Engineer: A binder has to displace water from a protein surface, covering its greasy side chains while finding partners for any polar groups it buries. Here the surface belongs to the molybdopterin synthase sulfur carrier subunit from Gammaproteobacteria, and the binder is a nanobody.

The target sequence is: MTITILFFAQTRERLQCSQLEWPLEQSMDVRSLIETLIAQHPHWKDILHEKLLCAVNQTLVDPLHILNAGDEVAFFPPVTGG

The starting nanobody is: QVQLQESGGGLVQPGGSLRLSCAASGFTFKRATMGWFRQAPGKEREFVAASLGIINRTNYADSVKGRFTISTDNAKNTVYLQMNSLNSGDTAVYYCAADTDFSEYYYRPEVYDYWGQGTQVTVSS

Computed backbone of the complex, before any changes:
Amino acid sequence: MTITILFFAQTRERLQCSQLEWPLEQSMDVRSLIETLIAQHPHWKDILHEKLLCAVNQTLVDPLHILNAGDEVAFFPPVTGG
Amino acid sequence: QVQLQESGGGLVQPGGSLRLSCAASGFTFKRATMGWFRQAPGKEREFVAASLGIINRTNYADSVKGRFTISTDNAKNTVYLQMNSLNSGDTAVYYCAADTDFSEYYYRPEVYDYWGQGTQVTVSS
């Protein structure tokens, strides 16, 4: 039971990681996923604590969105508004 | 290897409609940003419309907003541009472009790594 985590743009470049397959062993939201990623990759803390946008299955979501098996979870920097 | 092939161009009378298609291969289409650009003779390539696959969002140049609609069919790896209420200012070669990363600058041709060959649209009375 896994999800696919994708990193784009400057987030991808700074993490030097474009994609991860991640075991989803218990129910969690996007916020909890970020903290779990930091726990396993402590050097990612400053990058993942910056303001990031998240899309799940091509839909922008907030940090409390609950993840399901098979989800594609994308992280990327905020778009600068006009 | 990425390939983009536009089709559907042609000659149309003012006020008419055309639908352009761009068949894509060689990348994960549903995640890509797909753009349409156009270039009239002696002018620079200009932004028309984009579909941001990562966030399922569309954006349009002001000059075409309300008249053109970009859409995608992920099963066919195809992006479309429905062009309505055409006028002579819409005459150009139309190009399909793909960005397989994500960029806030979807309106800039420089962020797109892959381009089709173009299809001519001519609006004349």
């Amino acid at each position: 039971m896994t999800i696919t985590i994708l990193f784009f743009a400057q987030t991808r470049e700074r993490l030097q990681c474009s994609q991860l397959e991640w075991p989803l062993e218990q129910s969690m939201d996007v916020r909890s996923l970020i903290e779990t990623l930091i726990a396993q990759h402590p050097h990612w803390k400053d990058i993942l604590h910056e303001k990031l946008l998240c899309a799940v299955n091509q839909t922008l979501v907030d940090p409390l969105h609950i993840l399901n098996a098979g989800d594609e979870v994308a992280f990327f920097p905020p778009v600068t508004g006009g | 290897q990425v390939q983009l092939q536009e089709s559907g161009g042609g000659l149309v009378q003012p006020g008419g409609s055309l639908r352009l298609s761009c068949a894509a291969s060689g990348f994960t289409f549903k995640r890509a940003t797909m753009g349409w650009f156009r270039q009239a003779p002696g002018k620079e390539r200009e932004f028309v419309a984009a579909s941001l696959g990562i966030i399922n969002r569309t954006n349009y140049a002001d000059s075409v907003k309300g008249r053109f609609t970009i859409s995608t069919d992920n099963a066919k790896n195809t992006v479309y541009l429905q062009m309505n209420s055409l006028n002579s200012g819409d005459t150009a070669v139309y190009y399909c472009a793909a960005d397989t990363d994500f960029s806030e600058y979807y309106y800039r041709p420089e962020v797109y790594d892959y381009w089709g060959q173009g299809t001519q649209v001519t609006v004349s009375s």

Analyst: Every structure and every effect on binding here is computed, a judgement drawn from a predicted interface with no measurement behind it. Numbering is sequential along each chain and follows no antibody scheme. Each trial starts from the baseline, the best design so far.

Engineer: The first trial is I55R, in the nanobody's CDR2. In which direction does it push binding?

Analyst: The starting design has no reliable pose, so I55 has no assignable contacts. Predicted binding goes downward. The variant cannot be placed reliably either, leaving no structural explanation, and the starting design remains the baseline.

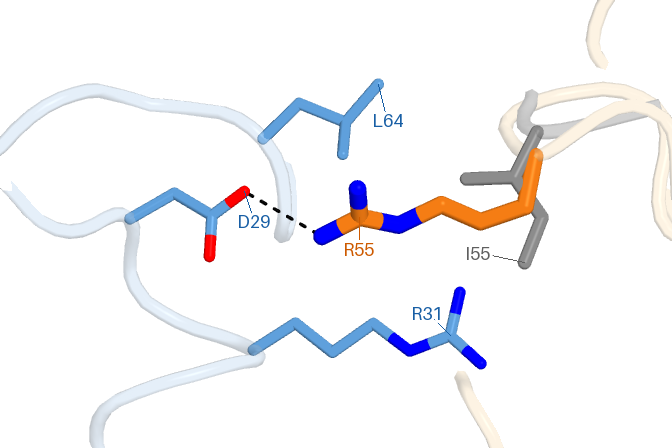
I55R near target D29, R31 and L64, with the old binder laid onto the new pose, the old side chain gray, the new one orange and target residues blue. Each close-up shows one of several predicted models, with close polar atoms joined by dashes; the discussion ignores those that don't recur across predictions.

Engineer: Characterise the effect of R31S in CDR1 with D101E and E104T in CDR3, again with no known contacts to start from.

Analyst: Unfavourable: predicted binding suffers. There is still no trustworthy pose to show which substitution is responsible, and none is kept.

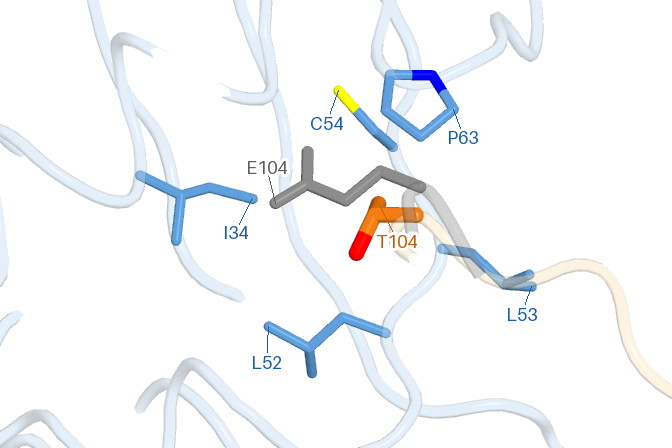
E104T near target I34, L52, L53, C54 and P63, with the old binder laid onto the new pose.

Engineer: Does Y107S, in CDR3 of that same starting design, strengthen or weaken the complex?

Analyst: It strengthens the modelled complex, and a credible pose appears. Binder S107 hydrogen-bonds to the backbone of target G81 through both its backbone and its side chain. In this setting, a small hydroxyl residue may help the loop settle against the target's tail. This becomes the baseline.

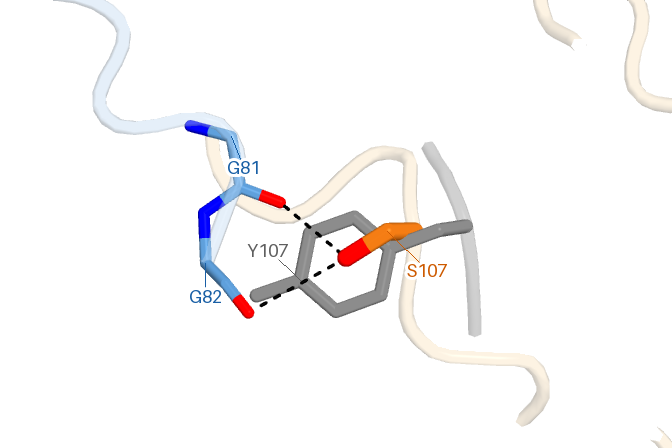
Y107S beside target G81 and G82.

Engineer: Next come K30Q, F102L and E104L. Binder K30 forms a salt bridge with target E72 and a backbone hydrogen bond to target Q58. Binder F102 rests on target F8, F76 and V79, while binder E104 touches target V79 and pairs its backbone with target T80 and G81. Which way does binding move?

Analyst: Sharply downward in the prediction, and the pose becomes uncertain. Losing a charge pair and an aromatic ring could both matter, but their effects cannot be separated. The baseline stays.

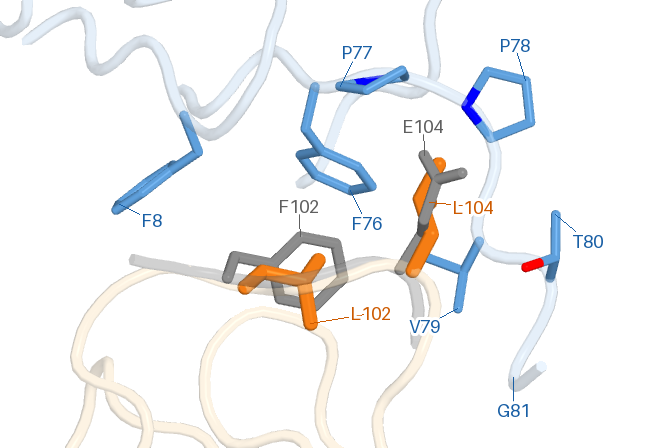
E104L and F102L laid onto the earlier pose, near target F8, F76, V79, T80 and G81.

Engineer: How would you characterise G53T, I54R and Y105I? The backbone of binder G53 bonds to target Q58, binder I54 lies against target F8 and F76, and binder Y105 touches target G82.

Analyst: Very unfavourable: computed binding suffers badly, and no dependable pose remains. Putting a charge against aromatic rings at position 54 is a plausible cause, though it is not isolated. The set is dropped.

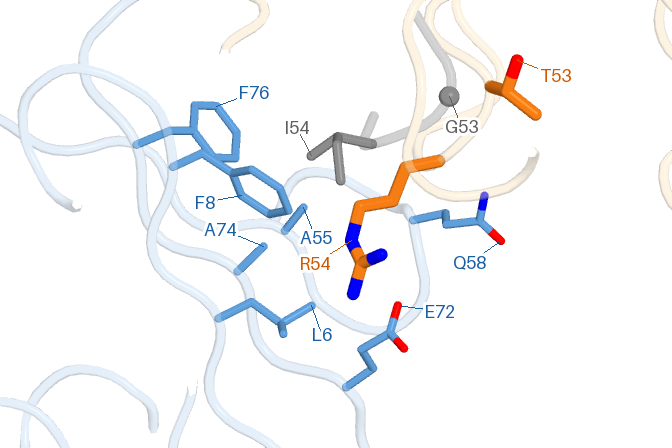
I54R and G53T laid onto the earlier pose, near target F8, Q58, A74 and F76.

Engineer: Take R31W, I55L and D101W. Binder R31 touches target L6 and pairs with target E72, and binder I55 sits on target L60 and F76. Binder D101 bonds to the backbone of target A9 and pairs with target R12, close to the like charge of target E13. Is the complex stronger or weaker?

Analyst: Far weaker, as modelled, with no reliable placement. Trading salt bridges for bulky rings probably hurts, and the leucine may contribute. None is carried forward.

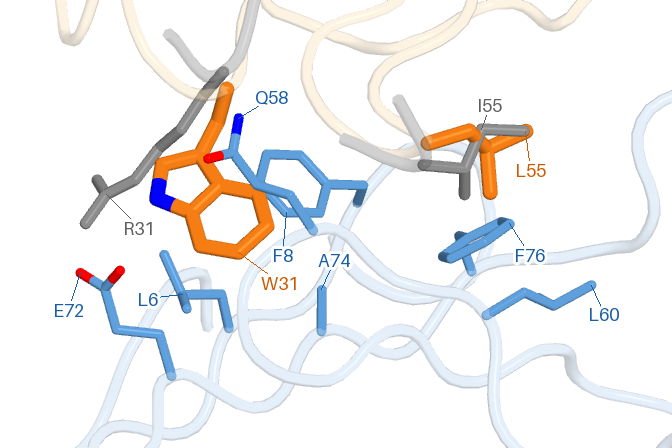
R31W and I55L with target L6, F8, L60, E72 and F76.

Engineer: Where do I55V, Y105I and Y106S push binding? Binder I55 covers target L60 and F76, binder Y105 meets target G82, and binder Y106 lies along target V79 and G81.

Analyst: Steeply downward, by prediction, and the pose is again unresolved. Each side chain shrinks, so the combined loss of packing surface may be to blame. The baseline holds.

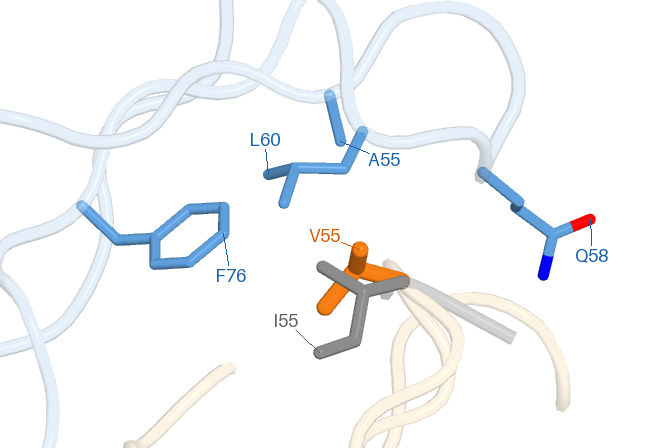
I55V among target A55, Q58, L60 and F76.

Engineer: Characterise K30R, G53N and E104Q. Binder K30 pairs with target E72, and its backbone and that of binder G53 bond to target Q58. Binder E104 runs along target V79, T80 and G81.

Analyst: Highly favourable: predicted binding improves greatly, making this the baseline. Binder R30 and N53 keep their predecessors' contacts. Binder Q104 gives up the backbone pairing, but packs against target P77 and V79 and bonds to the P77 backbone. Binder I54 exchanges target F76 for A74, and binder D101 gains a backbone-to-backbone bond with target A9. Unlike a carboxylate, an amide can donate a hydrogen bond to a carbonyl, which may help, but the credit belongs to the set.

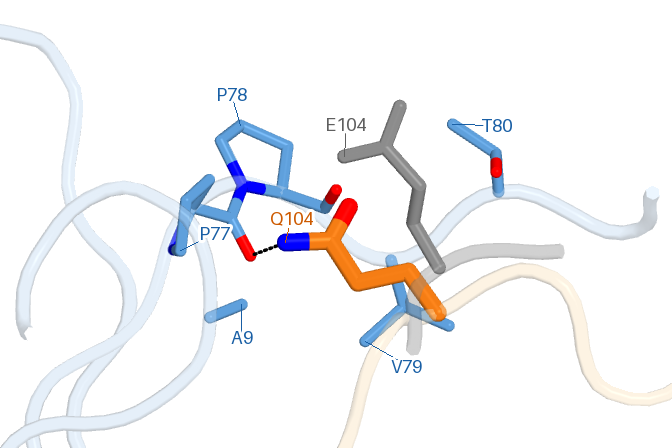
E104Q with target A9, P77, P78, V79 and T80.

Engineer: Does R31I alone strengthen or weaken the complex? Binder R31 now touches target L6, hydrogen-bonds to target Q19 and pairs with target E72.

Analyst: It weakens the predicted complex greatly and is rejected. Binder I31 reaches target F8, but the polar links vanish. Binder I55 also loses target L60, and binder D101 its backbone pairing with target A9. A hydrophobic contact apparently cannot replace arginine's charge and hydrogen bonding.

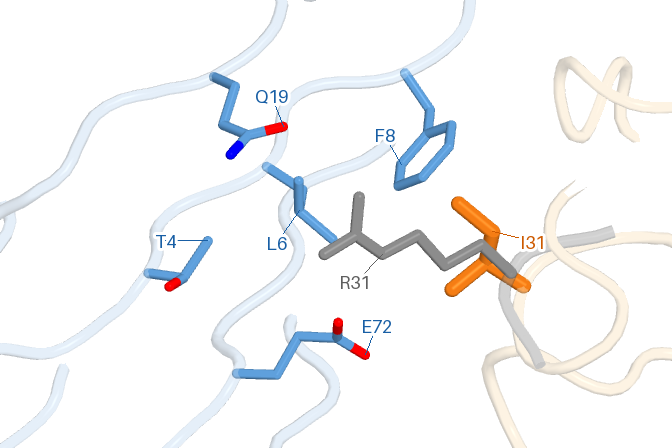
R31I with target L6, F8, Q19 and E72.

Engineer: Binder N56, in CDR2, leans on target Q58. In which direction does N56I push binding?

Analyst: Far downward in the computation, so asparagine stays. Binder I56 still meets target Q58, and binder L52 gains contact with target V79. The contacts do not explain the loss.

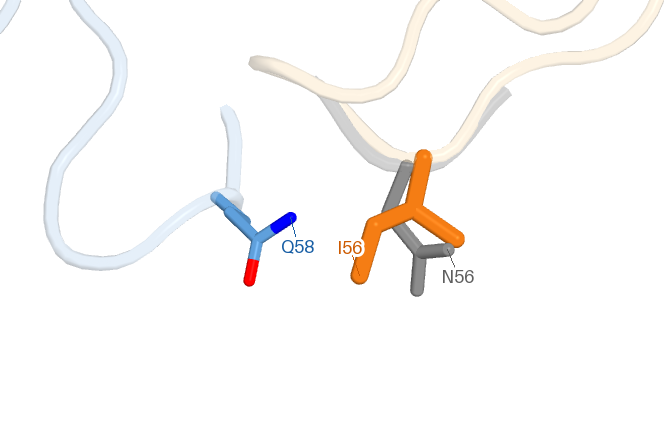
N56I beside target Q58.

Engineer: What is the effect of R31Y, N53G and S107Y? Binder R31 engages target L6, Q19 and E72, the backbone of binder N53 bonds to target Q58, and binder S107 bonds to target G81.

Analyst: Strongly unfavourable for modelled binding, so the baseline stands. Binder Y31 packs against target L6, F8 and E72 and hydrogen-bonds to E72, but cannot form a salt bridge. Binder G53 keeps its bond, binder Y107 finds no lasting partner, and binder Y106 leaves target G81. The missing charge fits the R31I result, though it is not isolated here.

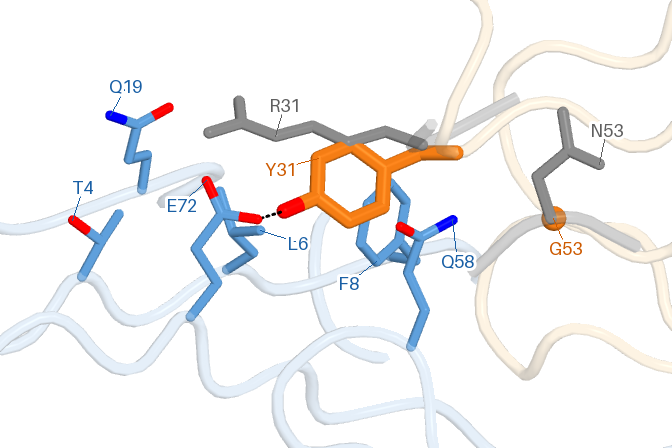
R31Y and N53G with target L6, F8, Q19, Q58 and E72.

Engineer: R57Y, S103N and Y105F replace residues that only graze the target: binder R57 at target L60, binder S103 at target A9, and binder Y105 at target T80 and G82. Do they strengthen or weaken the complex?

Analyst: They are predicted to weaken it, and are discarded. Binder F105 rests on target G82, while binder Y57 and N103 make no persistent contact. The cost may be indirect, since binder N56 loses target Q58 and binder S107 loses its bond to target G81.

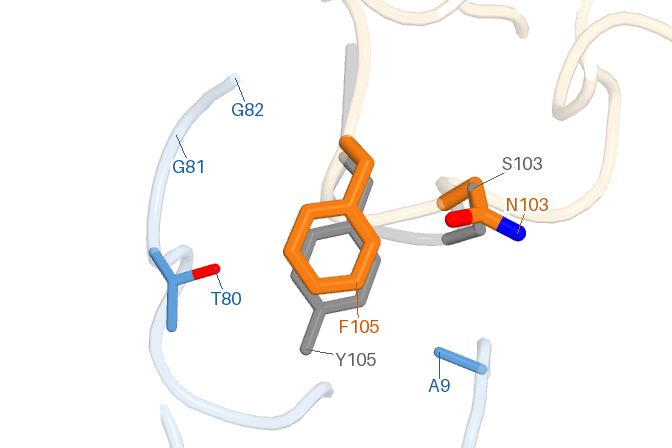
Y105F and S103N with target A9, T80, G81 and G82.

Engineer: F102Y adds a hydroxyl to the ring lying on target F8, F76 and V79. Which way does binding go?

Analyst: Markedly downward, as computed, so phenylalanine stays. Binder Y102 keeps the same partners, and binder N74 gains a hydrogen bond to target Q58. The contacts give no clear cause, although a hydroxyl may be costly to bury in this nonpolar patch.

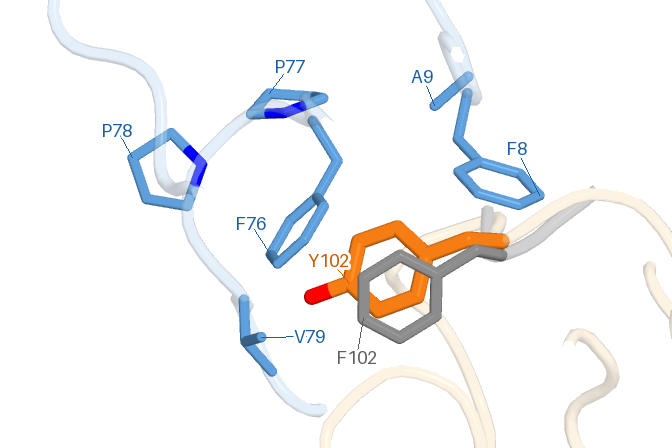
F102Y with target F8, A9, F76 and V79.

Engineer: Characterise F102D, S103G and Y105P. They replace that same ring, along with the binder residues that brush target A9, T80 and G82.

Analyst: Very unfavourable: expected binding falls a long way, and the set is dropped. Binder D102 touches target F8 and A9 but no longer F76 or V79. Binder G103 has no stable contact, and binder P105 meets target G81 and G82. Binder L52 and N74 gain contacts, while binder D101 loses its backbone pairing with target A9 and binder R108 its bond to target G82. A charge in the aromatic patch is a likely contributor, as is altered loop shape.

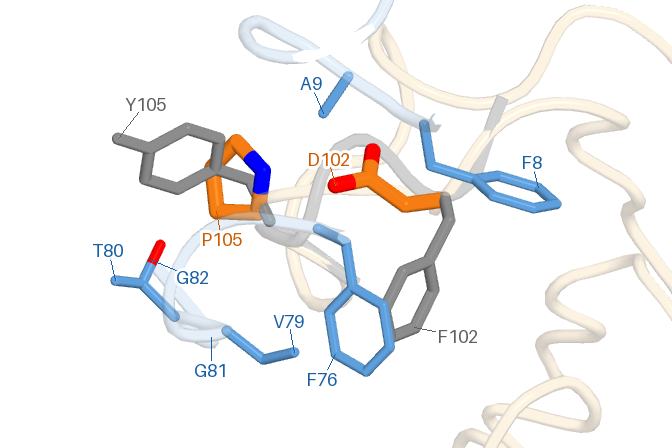
F102D and Y105P with target F8, A9, F76, V79, G81 and G82.

Engineer: Does I55V by itself strengthen or weaken the complex? The isoleucine sits on target L60 and F76.

Analyst: It weakens it in the prediction. Valine reaches the same partners but, being a carbon smaller, probably fills the space less well. Isoleucine is retained.

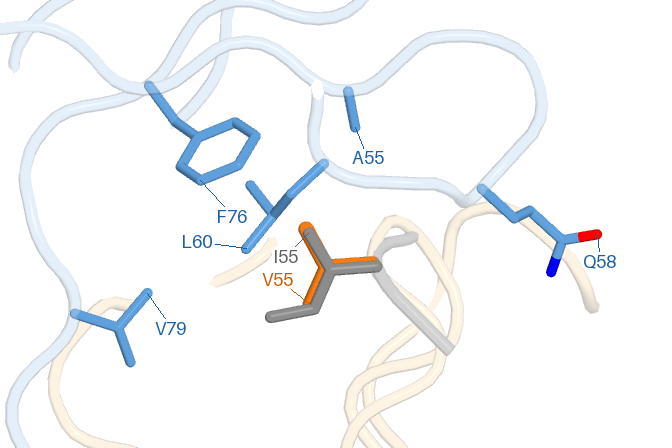
I55V with target A55, Q58, L60, F76 and V79.

Engineer: In which direction do N53H, Y105I and S107Y push binding? Binder N53 bonds through its backbone to target Q58, binder Y105 skims target T80 and G82, and binder S107 bonds to target G81.

Analyst: Upward, by prediction, and this becomes the baseline. Binder H53 keeps the backbone bond. Binder I105 and Y107 have no steady partners, and binder Y106 and R108 release target G81 and G82. Meanwhile binder I54 regains target F76, and binder D101 packs against target R12. Better central packing may outweigh the lost tail contacts, though no single substitution can be credited. Serine's earlier advantage at position 107 seems to depend on context.

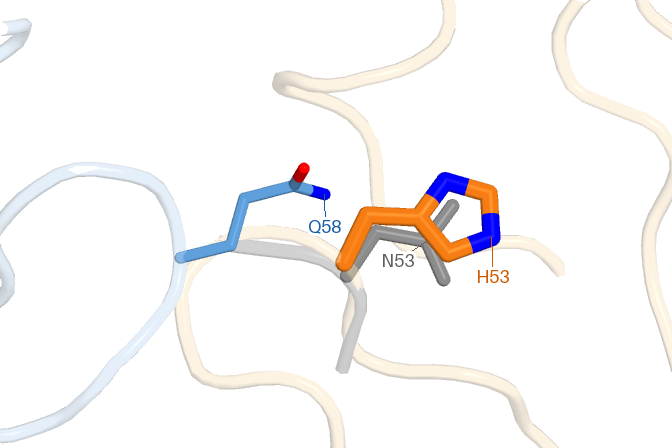
N53H beside target Q58.

Engineer: Characterise D101G. Binder D101 bonds to the backbone of target A9 and both packs and pairs with target R12, but it also sits near target E13.

Analyst: Severely unfavourable: predicted binding suffers, and no convincing pose survives. The aspartate's interactions appear to outweigh any repulsion from target E13, and glycine may also loosen the loop. Aspartate stays.

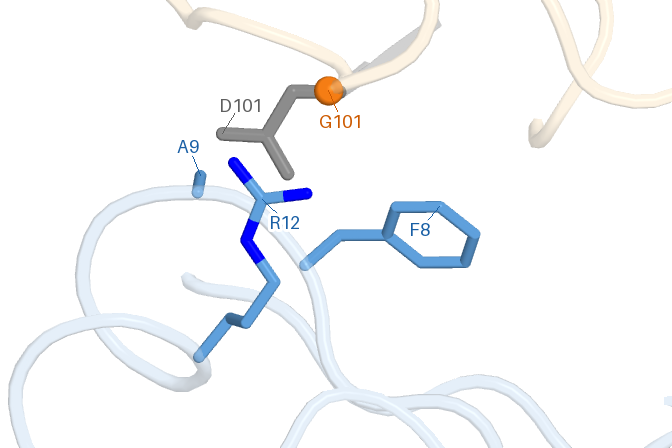
D101G with target F8, A9 and R12.

Engineer: Do R30S, R31Q and I54W strengthen or weaken the complex? Both arginines pair with target E72, binder R30 also meets target Q58, and binder R31 meets target L6 and Q19. Binder I54 nestles against target F8, A74 and F76.

Analyst: They weaken the modelled complex greatly, leaving its pose uncertain. Removing the positive charges and crowding in a tryptophan could each contribute. The baseline is unchanged.

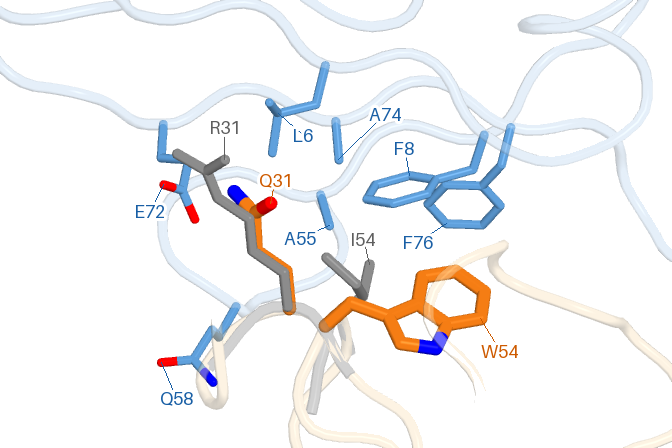
I54W and R31Q laid onto the earlier pose, near target L6, F8, E72, A74 and F76.

Engineer: Which design comes out best overall?

Analyst: The one carrying K30R, G53H, E104Q and Y105I, with position 107 back at tyrosine. Its interface is confidently modelled, and its predicted binding is far better than the starting design's.

Its sequence is: QVQLQESGGGLVQPGGSLRLSCAASGFTFRRATMGWFRQAPGKEREFVAASLHIINRTNYADSVKGRFTISTDNAKNTVYLQMNSLNSGDTAVYYCAADTDFSQIYYRPEVYDYWGQGTQVTVSS

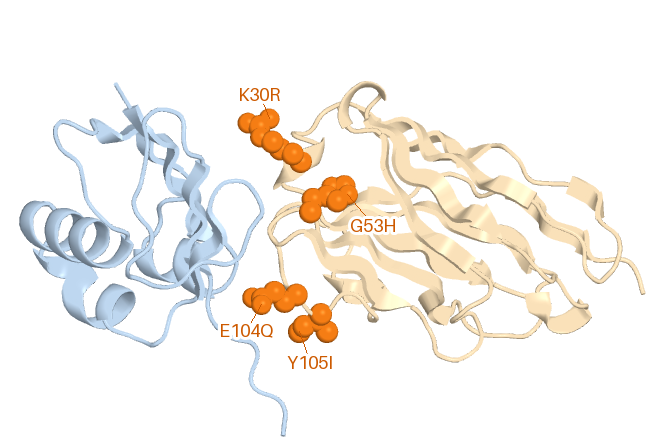
The whole final complex, with the target pale blue, the binder pale orange and side chains that differ from the start as orange spheres.

Engineer: What does this target want from a binder?

Analyst: The predictions favour a closely fitted hydrophobic centre, with binder I54, I55 and F102 covering target F8, L60, A74 and F76. Around it they favour complementary charges: arginines at binder positions 30 and 31 facing target E72, and aspartate at 101 facing target R12 and the A9 backbone. Amides suit the rim, with binder N56 at target Q58 and binder Q104 at the backbone of target P77. Binder position 53 bonds through its backbone and accepts different side chains, and contacts with the target's terminal glycines appear dispensable.

Single substitutions support the choices at binder positions 31, 55, 56, 101 and 102, while those at 30, 54 and 104 rest on combined changes. The predictions argue against removing the charge at 31 or 101, shortening or charging 55, putting isoleucine at 56, or adding even a hydroxyl to the ring at 102.